# Editing a minibinder against a haloacid dehalogenase

A phenylalanine sits on a helix of the haloacid dehalogenase from Thermodesulfobacteriota, forming a greasy patch with two nearby leucines. This patch and its charged surroundings were the site for a 64-residue minibinder.

Target sequence: MRIEPSAIGFDIDGVVADTTEAFIRILNKKYGISGITAADIVEFDVCQCLNIEPEIVEGTFAALLTDPVAAEMRPLPGAVSVLQRLGRQAPLTFITARPLRRPIADWLSHVLGRGTFQNSNLIAMGDHDGKARHIRKAGLNYFVDDRYETCVELETKEDITPLVFTQPWNKGRHQLQSVSSWLEIAQLCHL

Starting binder: MTRLDQMVKAFTEFLKEWDKKGGPYEPFKAMLKAFQKEKGFKADSDDEEELQKVYRAVILRAFQ

Co-folded model of the target and the binder:
């Protein structure tokens, strides 16, 4: 299978961004909470799998929404390199449920470089419903997302092929096509 | 539609307006205070409990 670079789009959190790493690091640095690893986060809603005060969880994610650059959110391994290569062939498209466009745009520009991000499309929807509409409007046939429920819904569309980015919270919970790394994305795109 | 349902709807709309202003995401108590002042609602303790669930859901949904 070969995916054209112009035909694939990406979620941000859990796909481009190692949001889990940032969450765990802030728990330790700001709240003195230790002993949590990415493997412990086996539910999308971390309150379902971690014994942490809801207010601390809320405050930590709020910081990641408000200023991911200041929060030192990091890209997933290989994401920057592969996205830069894809971006040289076609404008990148990012579609996110995040409501605040500017903070996440600043983060993408920071990690990808202004040259790569400058011509990219970024849609900050503000909710998780409606990704299919934006995927179609952007002319995409493939979309990478870590939320398997979103990918199940996208698969009902004949013109969209979702790719689940494998994470602890989706592993073993779906029968959809998946990728486990940015290397696999690069291979599918024949980079 | 109940009084609480109306308040939840108004709070949800207030948060969308807040997003358009560029945030930032404040602790719930500060957001509640801003909501009550700007929209003229008075939340009792049961109201606060429900609105806090709404705020948490909005934050978590952003990462979906």

All structures and binding effects described here were computed, not measured in a laboratory.

Initially, the binder's third helix laid I59 and F63 against target F61 and L65, while its terminal Q64 reached target H128, K131 and R147. Each variant was made from the working design, the best one so far.

## 1. Positions 52 and 59

Q to S at position 52, with I to T at position 59, was predicted to impair binding severely. Binder Q52 had only grazed the target, whereas I59 lay against target E58, F61 and L65. The variant could not be placed reliably. Polar threonine may suit that patch poorly, though neither edit was tested alone.

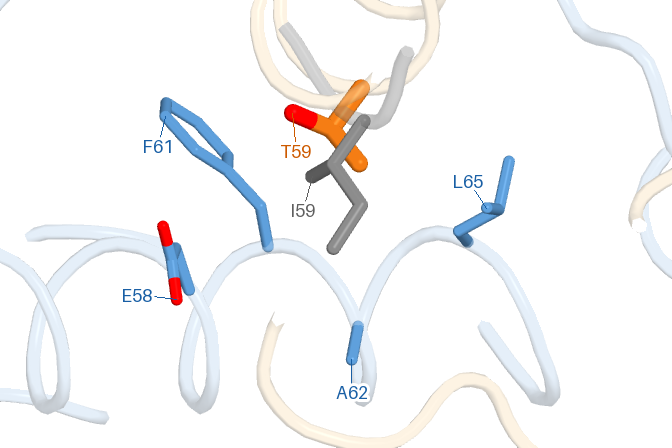
I to T at position 59, with the old side chain in gray, the new in orange, and target E58, F61, A62 and L65 in blue. Throughout, dashed lines are the polar contacts of just the one model drawn; the text counts only contacts that most of the models share.

## 2. Positions 62 and 63

With A to F at position 62 and F to T at position 63, predicted affinity fell steeply. Binder A62 had shared a backbone hydrogen bond with target R98, and F63 had nestled among target D13, T19, F61, L64 and L65. No dependable pose emerged, perhaps because one spot was crowded and the other emptied.

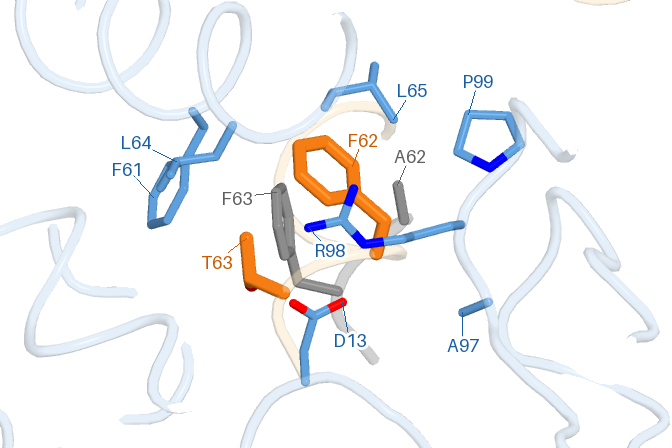
A to F at position 62 and F to T at position 63, near target F61, L65 and R98.

## 3. Positions 59 and 63

I to K at position 59 and F to W at position 63 were strongly disfavored by the calculation. Both original residues had touched target F61 and L65, and the new arrangement was uncertain. A charge and a larger ring may have been too much for this nonpolar surface.

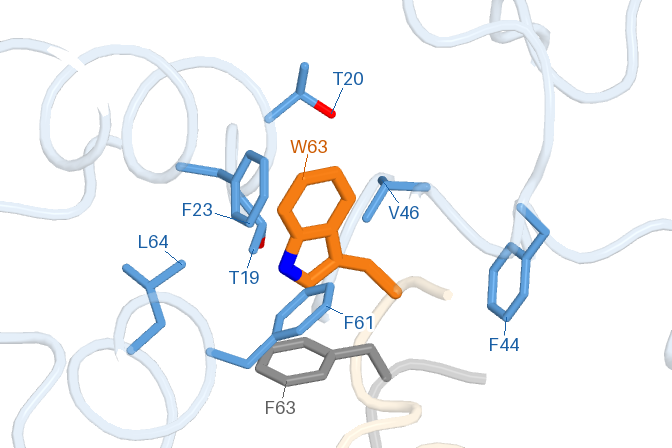
F to W at position 63, near target T19, F44, F61 and L64.

## 4. Positions 60 and 64

L to Q at position 60, paired with Q to T at position 64, was expected to hurt. Binder Q60 still touched target F61 and added a hydrogen bond to D45, but T64 lost the one to target H128. Binder I59 also left target L65, and R61 left target H128. These losses plausibly outweighed the gain.

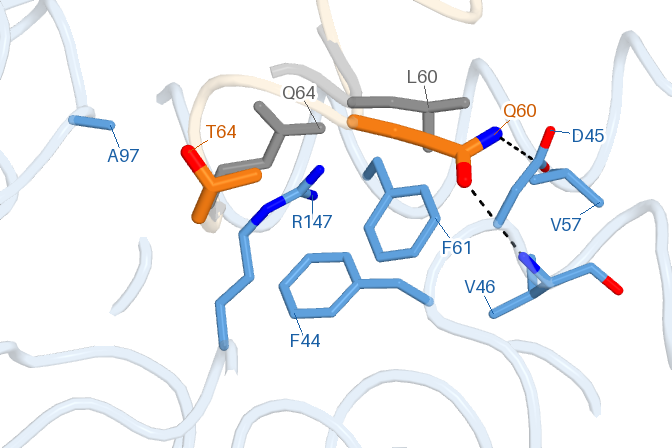
L to Q at position 60 and Q to T at position 64, near target F44, D45, F61 and R147.

## 5. Position 63

F to L at position 63 was predicted to be very damaging. No trustworthy complex was obtained. Leucine is also hydrophobic, so the pocket lined by target T19, F61 and L64 probably favors the ring's size and flat shape.

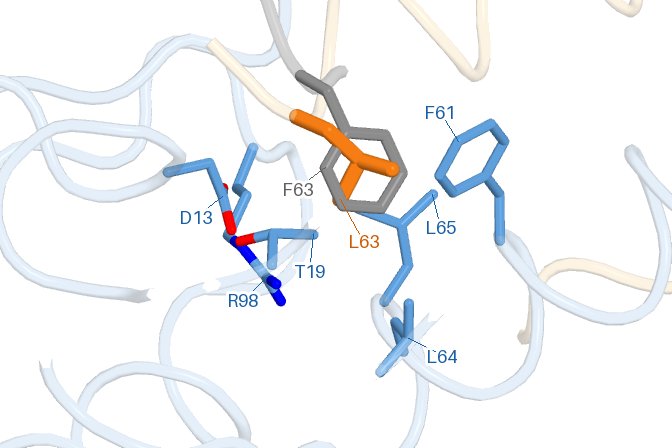
F to L at position 63, among target D13, T19, F61, L64 and L65.

## 6. Positions 60 and 64

After L to H at position 60 and Q to D at position 64, predicted affinity dropped sharply. Binder L60 had rested on target F61, and Q64 had hydrogen-bonded to target H128. Without a reliable new pose, the contacts could not separate the two edits.

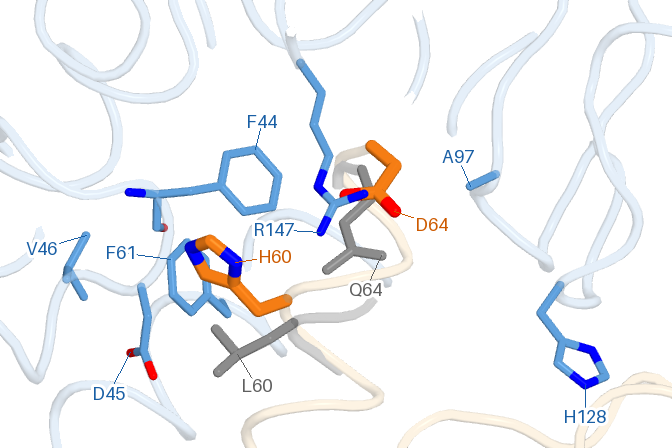
L to H at position 60 and Q to D at position 64, near target F61, H128 and R147.

## 7. Position 59

I to V at position 59 was expected to hurt badly. The binder's placement became uncertain. One carbon shorter than isoleucine, valine may not have reached far enough toward target F61 and L65.

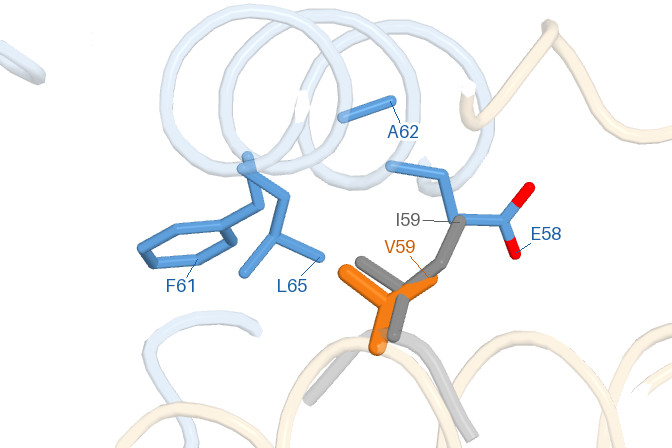
I to V at position 59, beside target E58, F61, A62 and L65.

## 8. Positions 19 and 62

D to M at position 19 and A to D at position 62 were heavily disfavored by the calculation. Binder D19, in the first helix, had touched target P99, and A62 had touched target L65. No convincing pose remained, possibly because burying a charge beside leucine is costly.

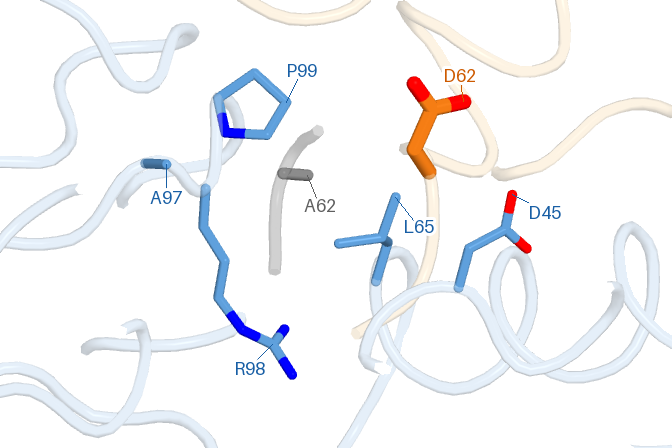
A to D at position 62, laid onto the earlier pose near target L65, R98 and P99.

## 9. Positions 59 and 64

I to L at position 59 and Q to D at position 64 were predicted to improve binding, and both entered the working design. Binder L59 kept isoleucine's partners, while D64 traded contact with target H128 for a salt bridge to R147. Binder R56 also paired with target E58, and L60 reached target F44. The new charge pairs may have helped, though neither edit can take sole credit.

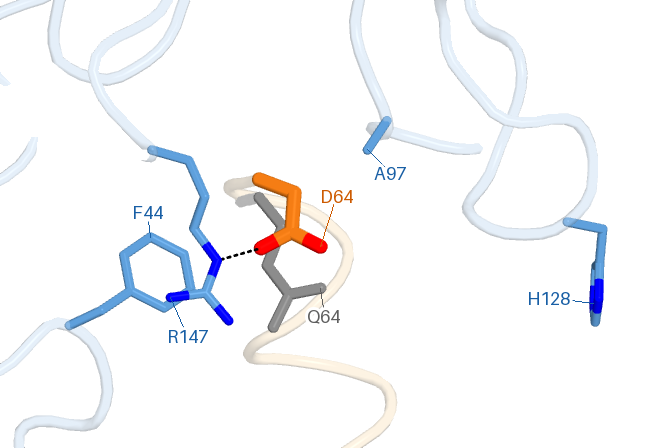
Q to D at position 64, near target F44, H128 and R147.

## 10. Positions 25 and 59

With Y to R at position 25 and L to I at position 59, predicted affinity rose, and both edits were kept. The binder's loop tyrosine had lain on target A62, L65, P99 and L100. Arginine instead formed salt bridges with target D67 and D106, a plausible source of the gain. The restored I59 touched target F61, A62 and L65.

The pose also shifted, bringing binder T12 against target G126, and binder L15 and K16 against target P99.

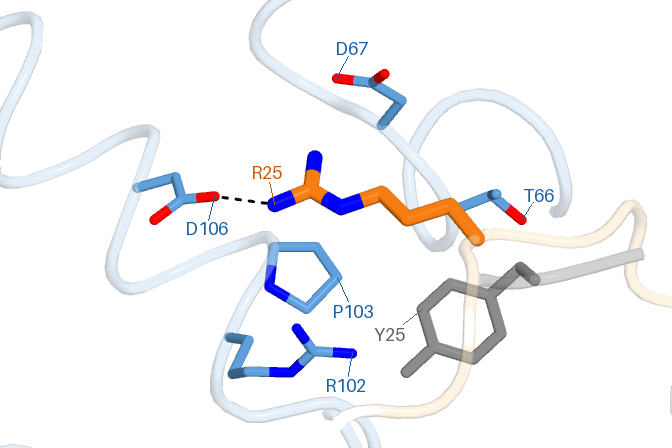
Y to R at position 25, with the old binder laid onto the new pose near target D67, P103 and D106.

## 11. Positions 19 and 64

D to Q at position 19 and D to K at position 64 were predicted to be highly damaging. Binder D19 had by now formed a salt bridge with target R102, as D64 had with target R147. The variant had no reliable pose, probably because both pairs were removed and lysine faced positive neighbors.

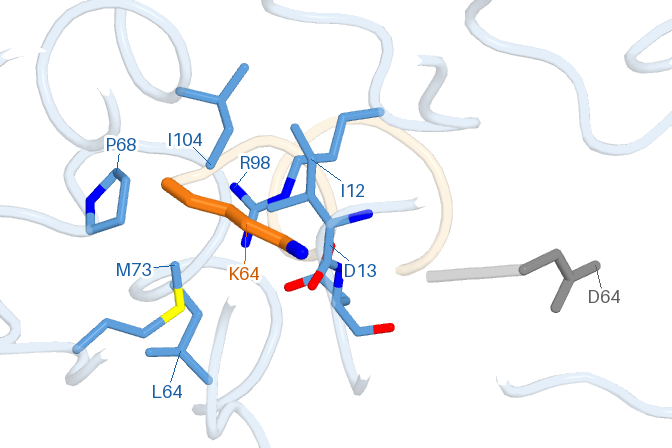
D to K at position 64, laid onto the earlier pose with target D13, L64 and R98.

## 12. Positions 16 and 25

K to M at position 16 and R to I at position 25 sent predicted affinity far down. Binder K16 had hydrogen-bonded to the backbone of target M125, and R25 had bridged target D67 and D106. Nonpolar side chains can do neither, which may explain why no credible complex emerged.

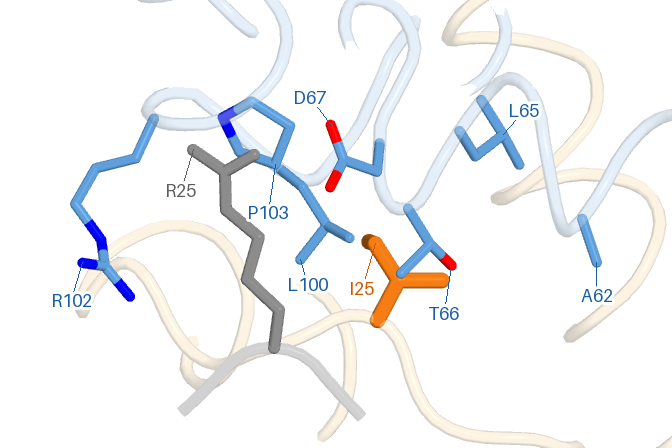
R to I at position 25, laid onto the earlier pose near target T66, D67 and P103.

## 13. Positions 55 and 63

Y to V at position 55, together with F to L at position 63, was predicted to impair binding. Binder V55 lost tyrosine's contact with target E58. L63 retained target D13, F61 and L65 but missed T19, again suggesting that leucine underfills the pocket.

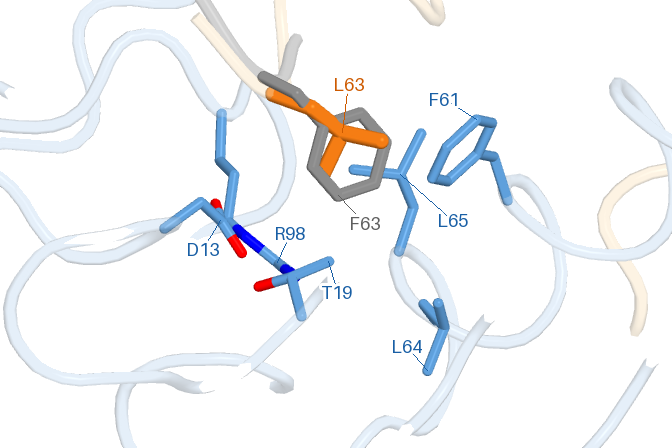
F to L at position 63, beside target D13, T19, F61 and L65.

## 14. Position 62

A to L at position 62 was strongly disfavored by the calculation. Leucine added contacts with target F61 and L64, but the backbone hydrogen bond to target R98 disappeared, and binder F63 lost target D13 and L65. The extra bulk apparently competed with its own neighbor for room.

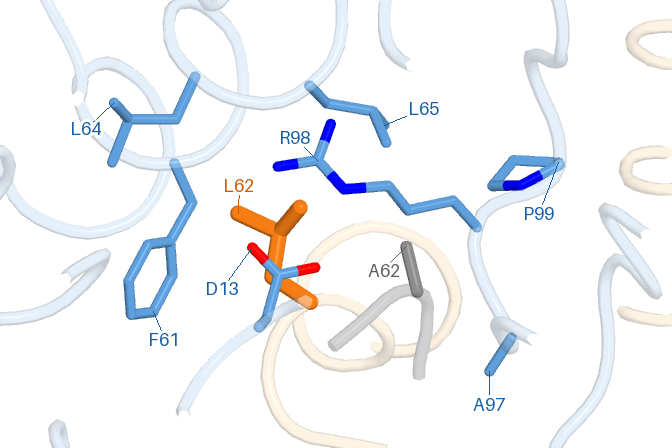
A to L at position 62, among target F61, L64, L65 and R98.

## 15. Position 19

D to L at position 19 was expected to hurt greatly. Aspartate had paired with the charge of target R102 and hydrogen-bonded to the backbone of R101 and R102. Leucine's side chain offers no such chemistry, a likely reason the binder could no longer be placed with confidence.

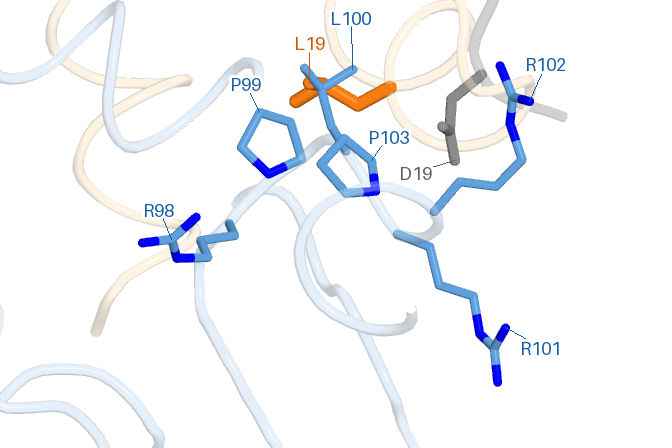
D to L at position 19, laid onto the earlier pose near target L100, R101 and R102.

## 16. Position 28

F to I at position 28 was predicted to be advantageous and joined the working design. This second-helix residue exchanged contacts with target L65 and L100 for one with target A62. A smaller side chain may have fitted more easily, but the contacts alone do not explain the gain.

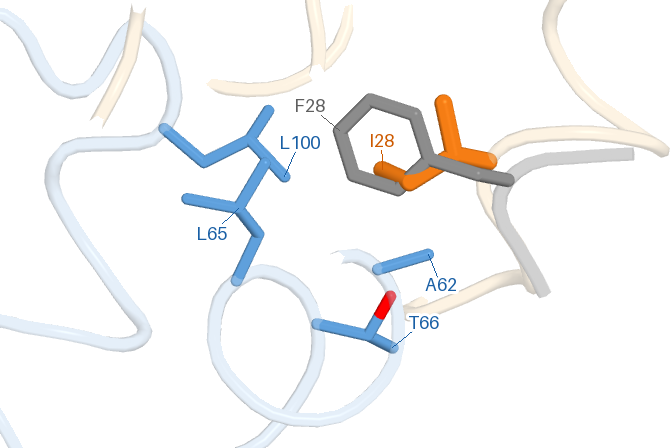
F to I at position 28, near target A62, L65, T66 and L100.

## 17. Position 64

D to Q at position 64 left predicted affinity about level, and the working design kept aspartate. Glutamine gave up the salt bridge to target R147 and the hydrogen bond to H128, but touched F44 and preserved the backbone hydrogen bond to K131. The charge therefore seemed dispensable in this design.

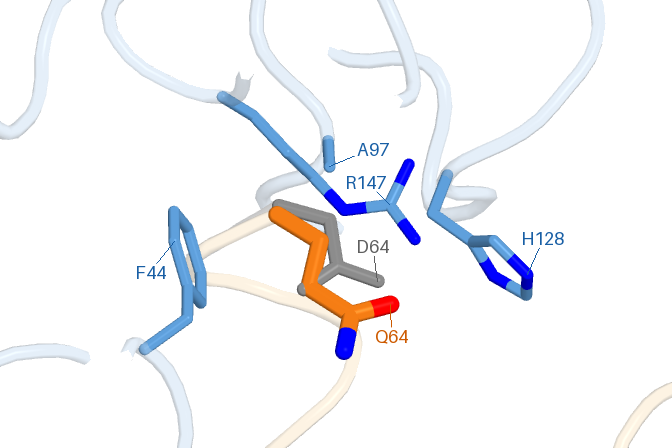
D to Q at position 64, near target F44, H128 and R147.

## 18. Positions 23 and 62

G to F at position 23 and A to S at position 62 were predicted to be tolerated, with no clear gain, and were not kept. Their backbone hydrogen bonds, to target R102 and R98 respectively, both survived. Serine was presumably small enough to fit where leucine had not.

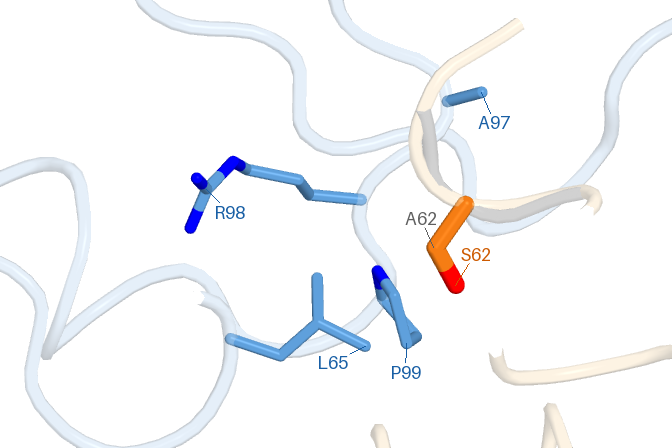
A to S at position 62, beside target L65, A97, R98 and P99.

## What this target wants

The best design was variant 16, with predicted binding far better than at the start and a confidently modelled interface. Its net edits were Y to R at position 25, F to I at position 28 and Q to D at position 64.

Final binder: MTRLDQMVKAFTEFLKEWDKKGGPREPIKAMLKAFQKEKGFKADSDDEEELQKVYRAVILRAFD

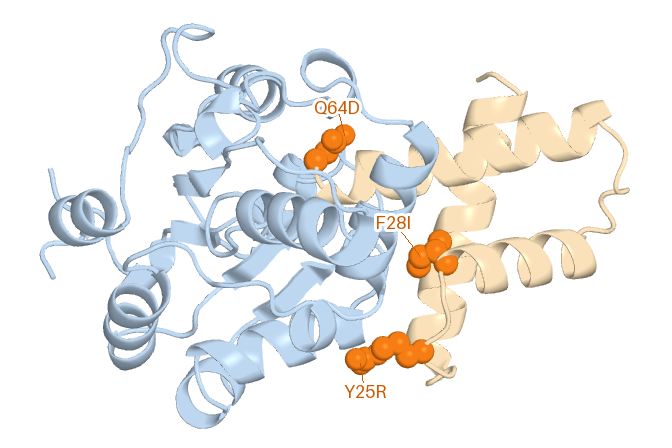
The final complex, with the target in pale blue, the binder in pale orange and side chains that differ from the start as orange spheres.

The predictions favored a closely fitted hydrophobic center around target F61 and L65: phenylalanine at binder position 63, isoleucine or leucine at 59, and a small residue at 62 that preserves the backbone bond to target R98. Nearby, isoleucine was preferred to phenylalanine at 28.

Around that center, they favored complementary charges, with binder D19 facing target R102 and binder R25 facing target D67 and D106. Position 64 accepted aspartate or glutamine. The calculations argued against shrinking 59 or 63, adding bulk at 62, and replacing the polar contacts of the first helix and following loop with hydrophobic side chains.